# Designing an antibody against UPF0297 protein HMPREF9709_00909

Target sequence: MNCDKTSIFDLKVLRQELIMISINEVIKAIEERGYNPTSQLIGYLLSGDPTYITSYKDARKKIAKFSREEVLMAIINGYLGR

Starting Fv, numbered sequentially along each chain: VH: QVQLVQSGAEVKKPGSSVKVSCKASGGSFSSNFYSWVRQAPGQGLEWMGWINPSSGTTNYAQKFQGRVIITADESSNTAYMELNSLKSEDTAVYYCAKLFKVPLDDDGAWHLRVPDIWGQGTMVTVSS VL: DIVLTQTPLSLPVSLGDQASISCRSSQSLYIFGPDNGLHWYLQKPGQSPKLLIYKVSDRFSGVPDRFSGSGSGTDFTLKISRVEAEDLGVYFCSQNNVFYPTTFGAGTKLELK

In silico complex, binder last:
């Protein structure tokens, strides 16, 4: 079956967008607790320990669903507009 | 309570390498980060790096980048610090320390890790 | 790197005196959030360092209440309300966080007059 409205490329772009949505939800949860999202995200990304991220509104679980590589790629691609 | 026991004193020649061990007991090895800090005779403390054993991630002080290798062996509950290309100024007592997680609040976030328990130290003497 | 400057480098006291040791950081320790990453250690002769105060003002388990820490931003203080013989030694401040290398002050030697 050929894909006429959705391609494999479109599915990869959709996954990246879903990861970015999750990252934004995590950032919002961190800010709602009065914490610094840069500090928590960098602590997690550099150490591999998800307990750097607040558990409020499941932010820790949300960010840990993806590999750190996937999270970093989504952040970089979002910054680059891709 | 966690205890850290380090390997014995070593005398080394310039240009050689040393590998110091730090065996943890009385706690969960993988739940802690481990840091290495040295102290030259009559001097202050100098941080060398840390390791997260659960992810294998390391962080090295710029001064030691390229000369230090920090590893961990979960099966033996032991952290290691290897320092290569030794010089006389590397003569020091080398400490390992575990980093305990400081709770941020009651939602369980932990973003500060503090050296709390230190090993007894390992004297490394580098002499020609 | 964050430089920690301790003053004084030597603090002669009599037993029972109040002692005060200062630690100043080269930049604010709160730049990246509420990371209060300033700690105090005591190293007695021939021993490894022992944690006294962490997160600026929190006493570590088993540390007597005569030890207190305070400060914010770049200026931090360790106070000993009544010095005892067991308090003699070298005190170090330390900072750490995920962005900057861990650094230590040069130390303050608390010694008898």
């Amino acid at each position: 079956m050929n894909c006429d409205k959705t391609s494999i490329f479109d599915l990869k772009v959709l996954r990246q967008e879903l990861i970015m949505i999750s990252i934004n939800e995590v950032i919002k949860a961190i800010e709602e607790r009065g914490y610094n999202p840069t500090s928590q995200l960098i602590g997690y990304l550099l150490s591999g320990d998800p307990t750097y991220i607040t558990s409020y509104k499941d932010a820790r679980k949300k960010i840990a669903k993806f590999s750190r590589e996937e999270v970093l790629m989504a952040i970089i691609n979002g910054y680059l507009g891709r | 309570q966690v205890q850290l026991v380090q390997s014995g004193a070593e005398v080394k020649k310039p240009g050689s390498s040393v590998k110091v061990s730090c065996k943890a007991s009385g706690g969960s090895f993988s739940s802690n980060f481990y840091s290495w800090v040295r102290q030259a005779p009559g001097q202050g403390l100098e941080w060398m790096g840390w390791i997260n054993p659960s992810s294998g991630t390391t962080n090295y002080a710029q001064k030691f980048q390229g000369r230090v290798i920090i590893t961990a062996d979960e099966s033996s509950n032991t952290a290691y610090m290897e320092l290569n290309s030794l010089k006389s100024e590397d003569t020091a007592v080398y400490y390992c320390a575990k980093l305990f997680k400081v709770p941020l609040d009651d939602d369980g976030a932990w973003h500060l890790r503090v050296p709390d328990i230190w090993g007894q130290g390992t004297m490394v003497t580098v002499s020609s | 790197d964050i430089v920690l400057t301790q003053t004084p480098l030597s603090l002669p006291v009599s037993l029972g005196d109040q002692a005060s040791i200062s630690c100043r950081s080269s930049q604010s320790l709160y730049i990246f959030g509420p990371d209060n990453g300033l700690h105090w250690y005591l190293q007695k002769p021939g021993q490894s360092p022992k944690l006294l105060i962490y997160k600026v003002s929190d006493r570590f388990s088993g540390v007597p209440d005569r030890f207190s820490g305070s400060g914010s931003g770049t200026d931090f203080t360790l106070k000993i309300s009544r010095v005892e013989a067991e308090d003699l030694g070298v005190y170090f401040c330390s900072q750490n966080n995920v962005f900057y290398p861990t650094t230590f002050g040069a130390g303050t030697k608390l010694e008898l007059k």

All structures and binding outcomes here are computed, and none has been measured.

## Round 1

What do heavy-chain L104→M and D107→S, both in CDR-H3, do to binding?

Prediction: A loss. L104 only grazes target Y35, but D107 forms a salt bridge with target R33 and hydrogen bonds with target T54 and S55. The variant cannot be placed reliably, possibly because serine lacks the charge.

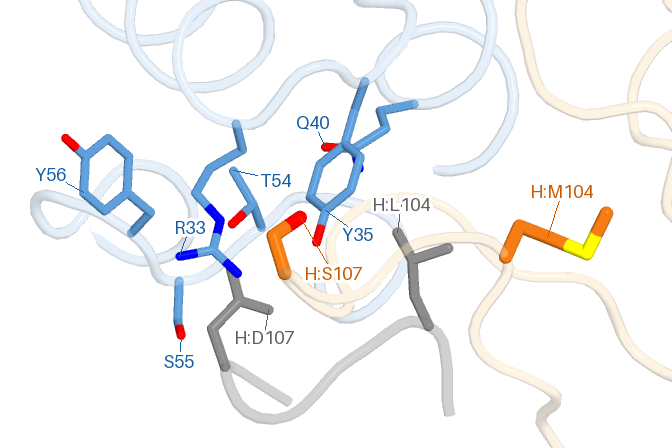
Heavy-chain D107→S and L104→M overlaid on the earlier pose near target R33, Y35 and T54, with old side chains gray, new ones orange and target residues blue. These views use one predicted model apiece and draw its polar contacts as dashes; the description keeps to bonds found in a majority of the models.

## Round 2

How do heavy-chain F33→N in CDR-H1 and D105→Q in CDR-H3 compare with the baseline, still the starting design?

Prediction: Predicted affinity decreases. F33 rests against target S47 and D49, while D105 pairs with target R33. The new contacts are uncertain; losing either the ring or the charge could matter.

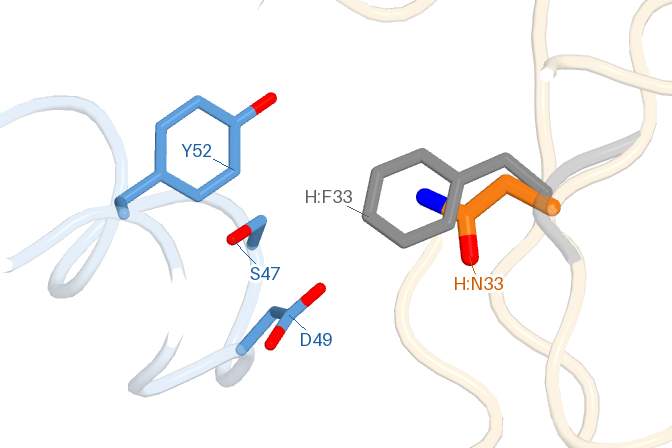
Heavy-chain F33→N, overlaid near target S47, D49 and Y52.

## Round 3

What follows from heavy-chain W110→R and H111→I in CDR-H3?

Prediction: A predicted loss. The original rings lie against target T51 and Y52, respectively. Their replacements may fit less well, though no dependable structure shows how.

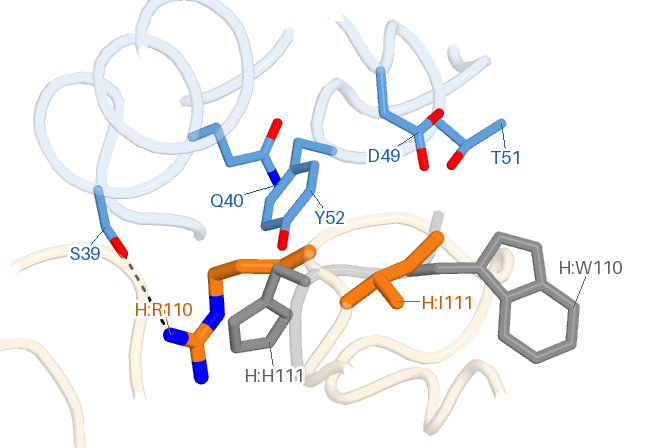
Heavy-chain W110→R and H111→I near target T51 and Y52.

## Round 4

What about heavy-chain F33→Y with light-chain G33→R in CDR-L1?

Prediction: Modelled affinity decreases. The phenylalanine contacts target S47 and D49, and the glycine just brushes target N36. Both mutations add bulk, but with the variant's placement unresolved, crowding is only a guess.

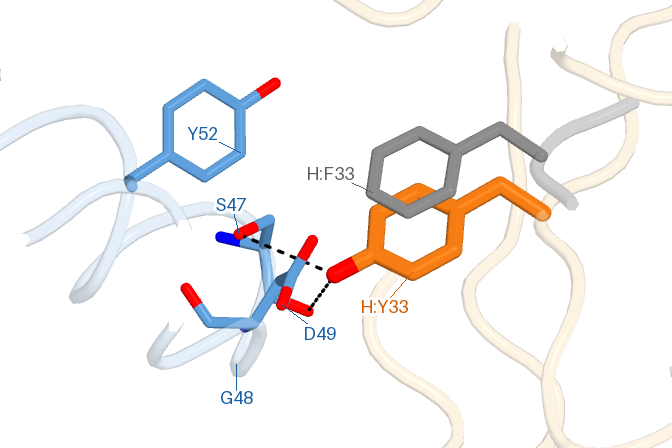
Heavy-chain F33→Y beside target S47, G48 and D49.

## Round 5

How does heavy-chain S55→R in CDR-H2 fare with K101→A and G108→S in CDR-H3?

Prediction: The combination brings a predicted loss. S55 hydrogen-bonds to the backbone of target S47, K101 skims target D49 and T51, and the G108 backbone bonds to target R60. No clear binding mode emerges to explain the result.

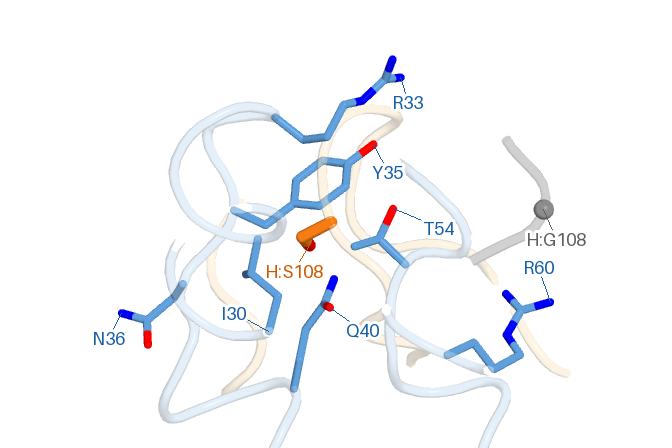
Heavy-chain G108→S, overlaid near target Y35, T54 and R60.

## Round 6

What happens with heavy-chain A109→W and H111→K in CDR-H3?

Prediction: Predicted affinity decreases. A109 sits against target T54, and H111 against target Y52. The new geometry is uncertain, but tryptophan may be too large, or lysine a poor substitute for the ring.

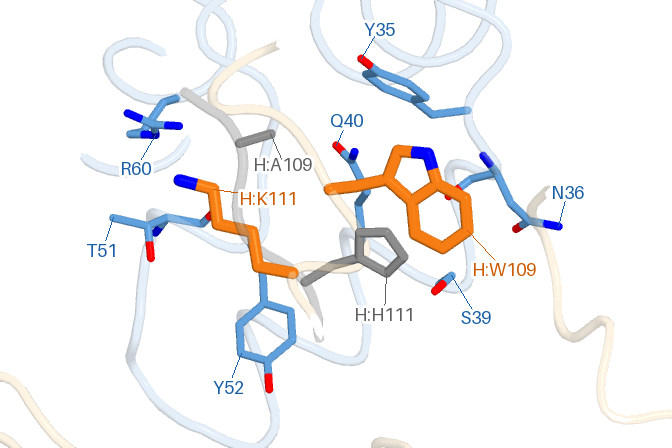
Heavy-chain A109→W and H111→K, overlaid near target Y35, Q40 and Y52.

## Round 7

What comes of heavy-chain K101→R with light-chain V98→I in CDR-L3?

Prediction: A predicted gain, and both mutations enter the baseline. Arginine makes no lasting contact where lysine skimmed target D49 and T51. Isoleucine keeps valine's contacts with target G43 and L46 but loses target I42. These contacts do not explain the gain.

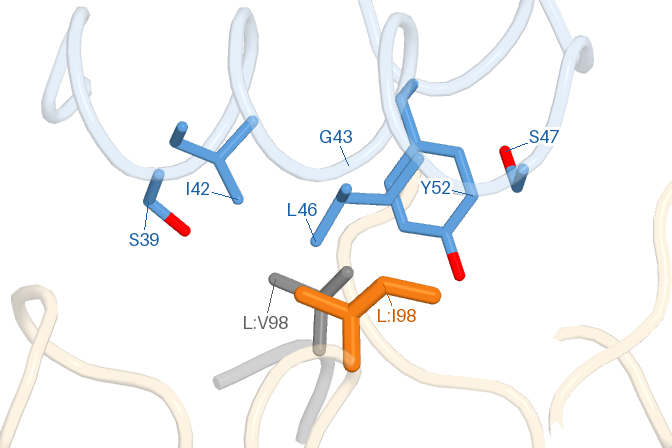
Light-chain V98→I beside target I42, G43 and L46.

## Round 8

How do heavy-chain S55→D and R113→K (CDR-H3) perform with light-chain F99→Y (CDR-L3)?

Prediction: Predicted affinity decreases sharply. In the baseline, S55 meets target S47 and G48, R113 forms a salt bridge with target D49, and F99 touches target I42. The variant has no reliable placement. Lysine may reach the acid less well, or the new aspartate may be poorly accommodated.

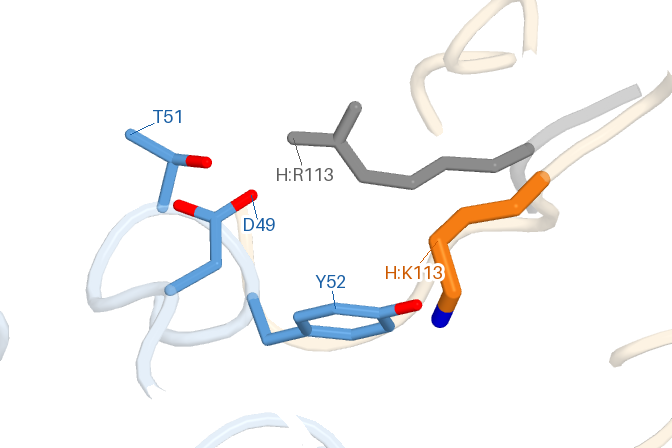
Heavy-chain R113→K, overlaid near target D49, T51 and Y52.

## Round 9

What is the effect of heavy-chain F33→D and G108→W?

Prediction: A large predicted loss. Aspartate replaces a ring touching target S47 and D49, and could repel the latter. Tryptophan could distort the loop where glycine's backbone bonds to target R60. Neither idea has a trustworthy structure behind it.

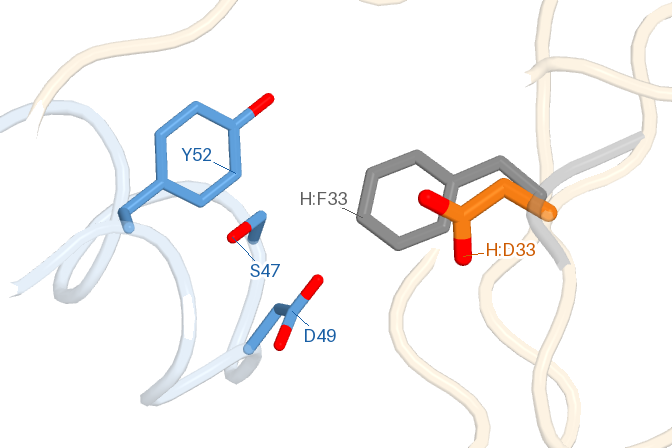
Heavy-chain F33→D, overlaid near target S47 and D49.

## Round 10

What do heavy-chain Q110 and Y113 bring when W110→Q and R113→Y accompany light-chain F99→Y?

Prediction: Predicted affinity increases greatly, and all three join the baseline. Heavy-chain position 110 shifts from target T51 to Y35. Y113 trades the salt bridge with target D49 for a hydrogen bond and lies against target D49 and Y52. Light-chain Y99 keeps target I42, adds target G43 and bonds to the backbone of target S39.

Elsewhere, heavy-chain D107 gains bonds to target S55 and R60, while a few packing contacts disappear. Tyrosine's ring and hydroxyl plausibly suit these partly polar sites, but no mutation earns sole credit: F99→Y also appeared in round 8.

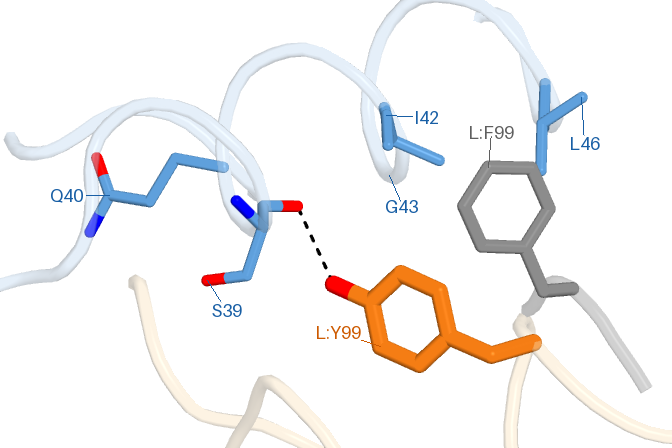
Light-chain F99→Y beside target S39, I42 and G43.

## Round 11

What about heavy-chain F100→I and A109→S in CDR-H3?

Prediction: This pair gives a predicted gain and is carried forward. Neither residue at 100 holds a persistent target contact. Alanine at 109 touched target Y35 and T54; serine nestles against target I53 and T54 and hydrogen-bonds to target Q40. That bond may help, though its effect is not isolated. Meanwhile, heavy-chain D107 loses its newly gained bonds, and heavy-chain R101 approaches the similarly charged target R60.

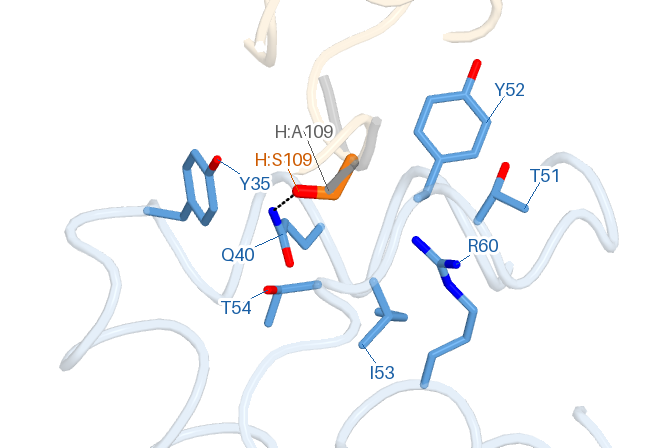
Heavy-chain A109→S near target Q40, I53 and T54.

## Round 12

How do heavy-chain S109→I and Y113→L fare?

Prediction: Computed affinity decreases steeply. The mutations remove hydroxyls from residues that bond to target Q40 and D49, along with the ring against target Y52. Isoleucine may also crowd its site, although the new arrangement is unresolved.

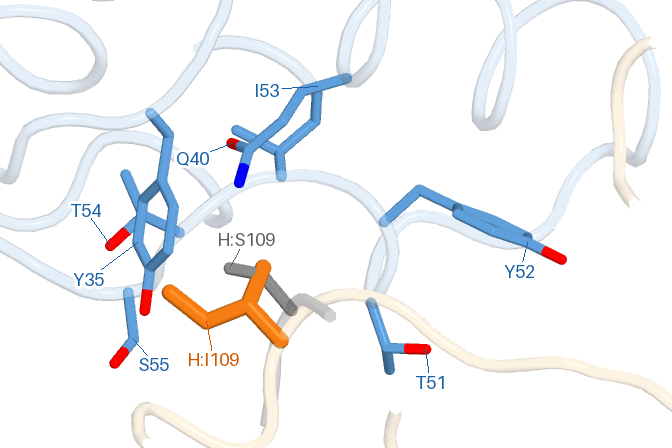
Heavy-chain S109→I, overlaid near target Q40, I53 and T54.

## Round 13

What follows from heavy-chain D107→E and S109→A?

Prediction: Predicted affinity is about unchanged, so the baseline stays. Glutamate keeps aspartate's links to target R33, Y35 and T54, and adds a salt bridge to target R60 and a bond to target S55's backbone. Alanine gives up target Q40, I53 and T54 for Y35. The effects may offset each other, or both be small.

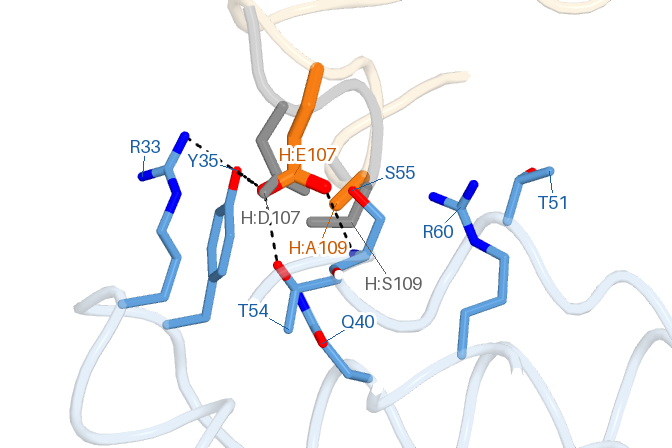
Heavy-chain D107→E and S109→A near target R33, Q40 and R60.

## Round 14

What happens with heavy-chain L99→E and S109→A in CDR-H3, plus light-chain P34→A in CDR-L1?

Prediction: Little predicted change, and the baseline stands. Heavy-chain 99 and light-chain 34 make no consistent target contact before or after. Alanine again loses the bond to target Q40, while heavy-chain D107 regains target S55 and R60. Serine's bond therefore looks dispensable.

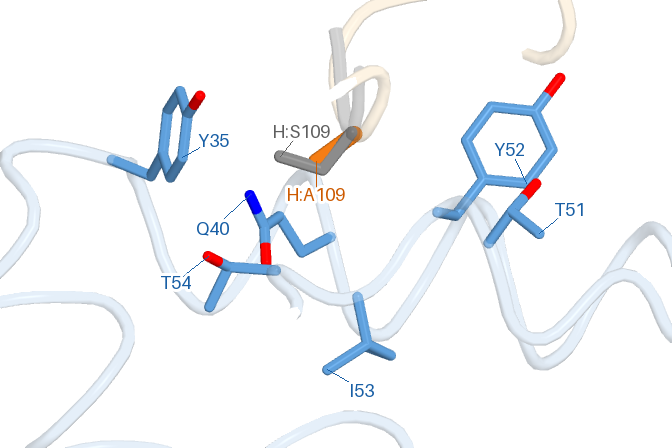
Heavy-chain S109→A near target Y35, Q40 and T54.

## Round 15

How does heavy-chain T57→K in CDR-H2 perform with heavy-chain S109→V?

Prediction: The predicted loss is large. T57 touches target S47 and hydrogen-bonds to target R68, which lysine could repel. Branched valine may not fit where serine meets target Q40, I53 and T54. The variant's own contacts cannot be assigned.

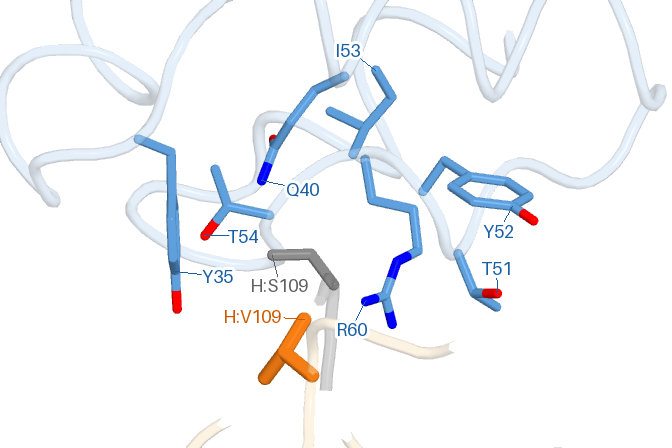
Heavy-chain S109→V, overlaid near target Q40, I53 and T54.

## Round 16

What comes of heavy-chain N52→L in CDR-H2 and Q110→M in CDR-H3?

Prediction: Predicted affinity decreases greatly. N52 hydrogen-bonds to the backbone of target S47, which leucine's side chain cannot do, and Q110 leans on target Y35. With no settled pose, either lost amide could be responsible.

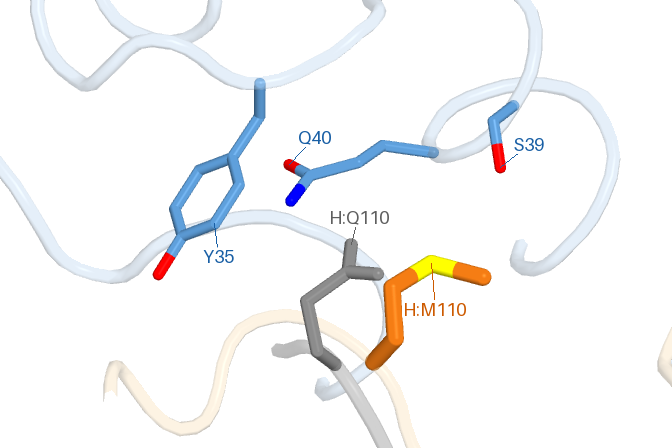
Heavy-chain Q110→M, overlaid near target Y35, S39 and Q40.

## Round 17

What is the effect of heavy-chain Y113→F with light-chain F32→Y in CDR-L1?

Prediction: A large predicted loss. One mutation removes the hydroxyl available to target D49; the other adds one to a ring against nonpolar target I42. Either could hurt, but the new complex is too uncertain to say which.

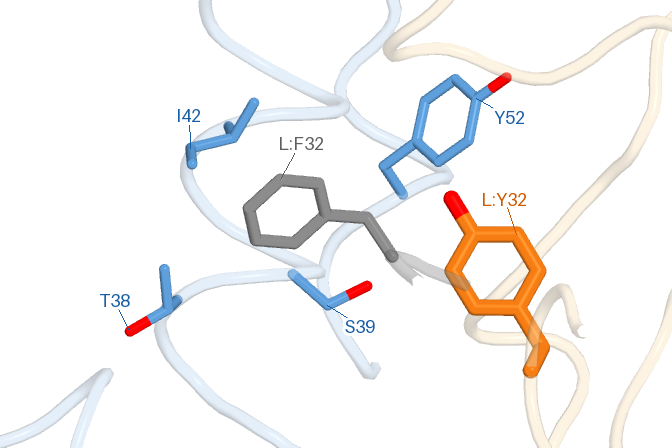
Light-chain F32→Y, overlaid near target T38, S39 and I42.

## What this target wants

The best design comes from round 11, carrying heavy-chain F100→I, K101→R, A109→S, W110→Q and R113→Y with light-chain V98→I and F99→Y. Its predicted gain over the start is large, and its interface is modelled with moderate confidence.

Final design: VH: QVQLVQSGAEVKKPGSSVKVSCKASGGSFSSNFYSWVRQAPGQGLEWMGWINPSSGTTNYAQKFQGRVIITADESSNTAYMELNSLKSEDTAVYYCAKLIRVPLDDDGSQHLYVPDIWGQGTMVTVSS VL: DIVLTQTPLSLPVSLGDQASISCRSSQSLYIFGPDNGLHWYLQKPGQSPKLLIYKVSDRFSGVPDRFSGSGSGTDFTLKISRVEAEDLGVYFCSQNNIYYPTTFGAGTKLELK

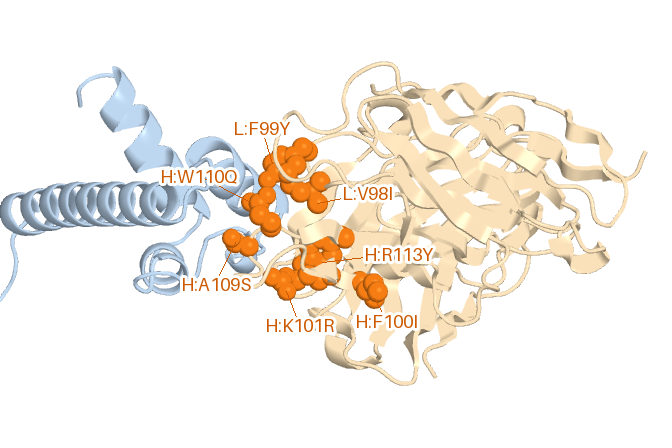
The final complex, with the target pale blue, the binder pale orange and mutated side chains as orange spheres.

In heavy-chain CDR-H3, the predictions favor an acid at 107 facing target R33, a small serine or alanine at 109, and glutamine at 110 against target Y35. They also favor rings that can hydrogen-bond, H111 and Y113, at target D49 and Y52. Heavy-chain F33, W50, N52 and T57 supply aromatic and neutral polar groups around target S47. Light-chain F32, I98 and Y99 cover the target helix bearing I42, G43 and L46, with the tyrosine also bonding to target S39.

The predictions argue against bulky or branched residues at heavy-chain 109, replacing heavy-chain F33, positive charge beside target R68, and removing the polar groups of heavy-chain N52, D107 or Y113. Every round combines mutations, so these preferences remain inferences.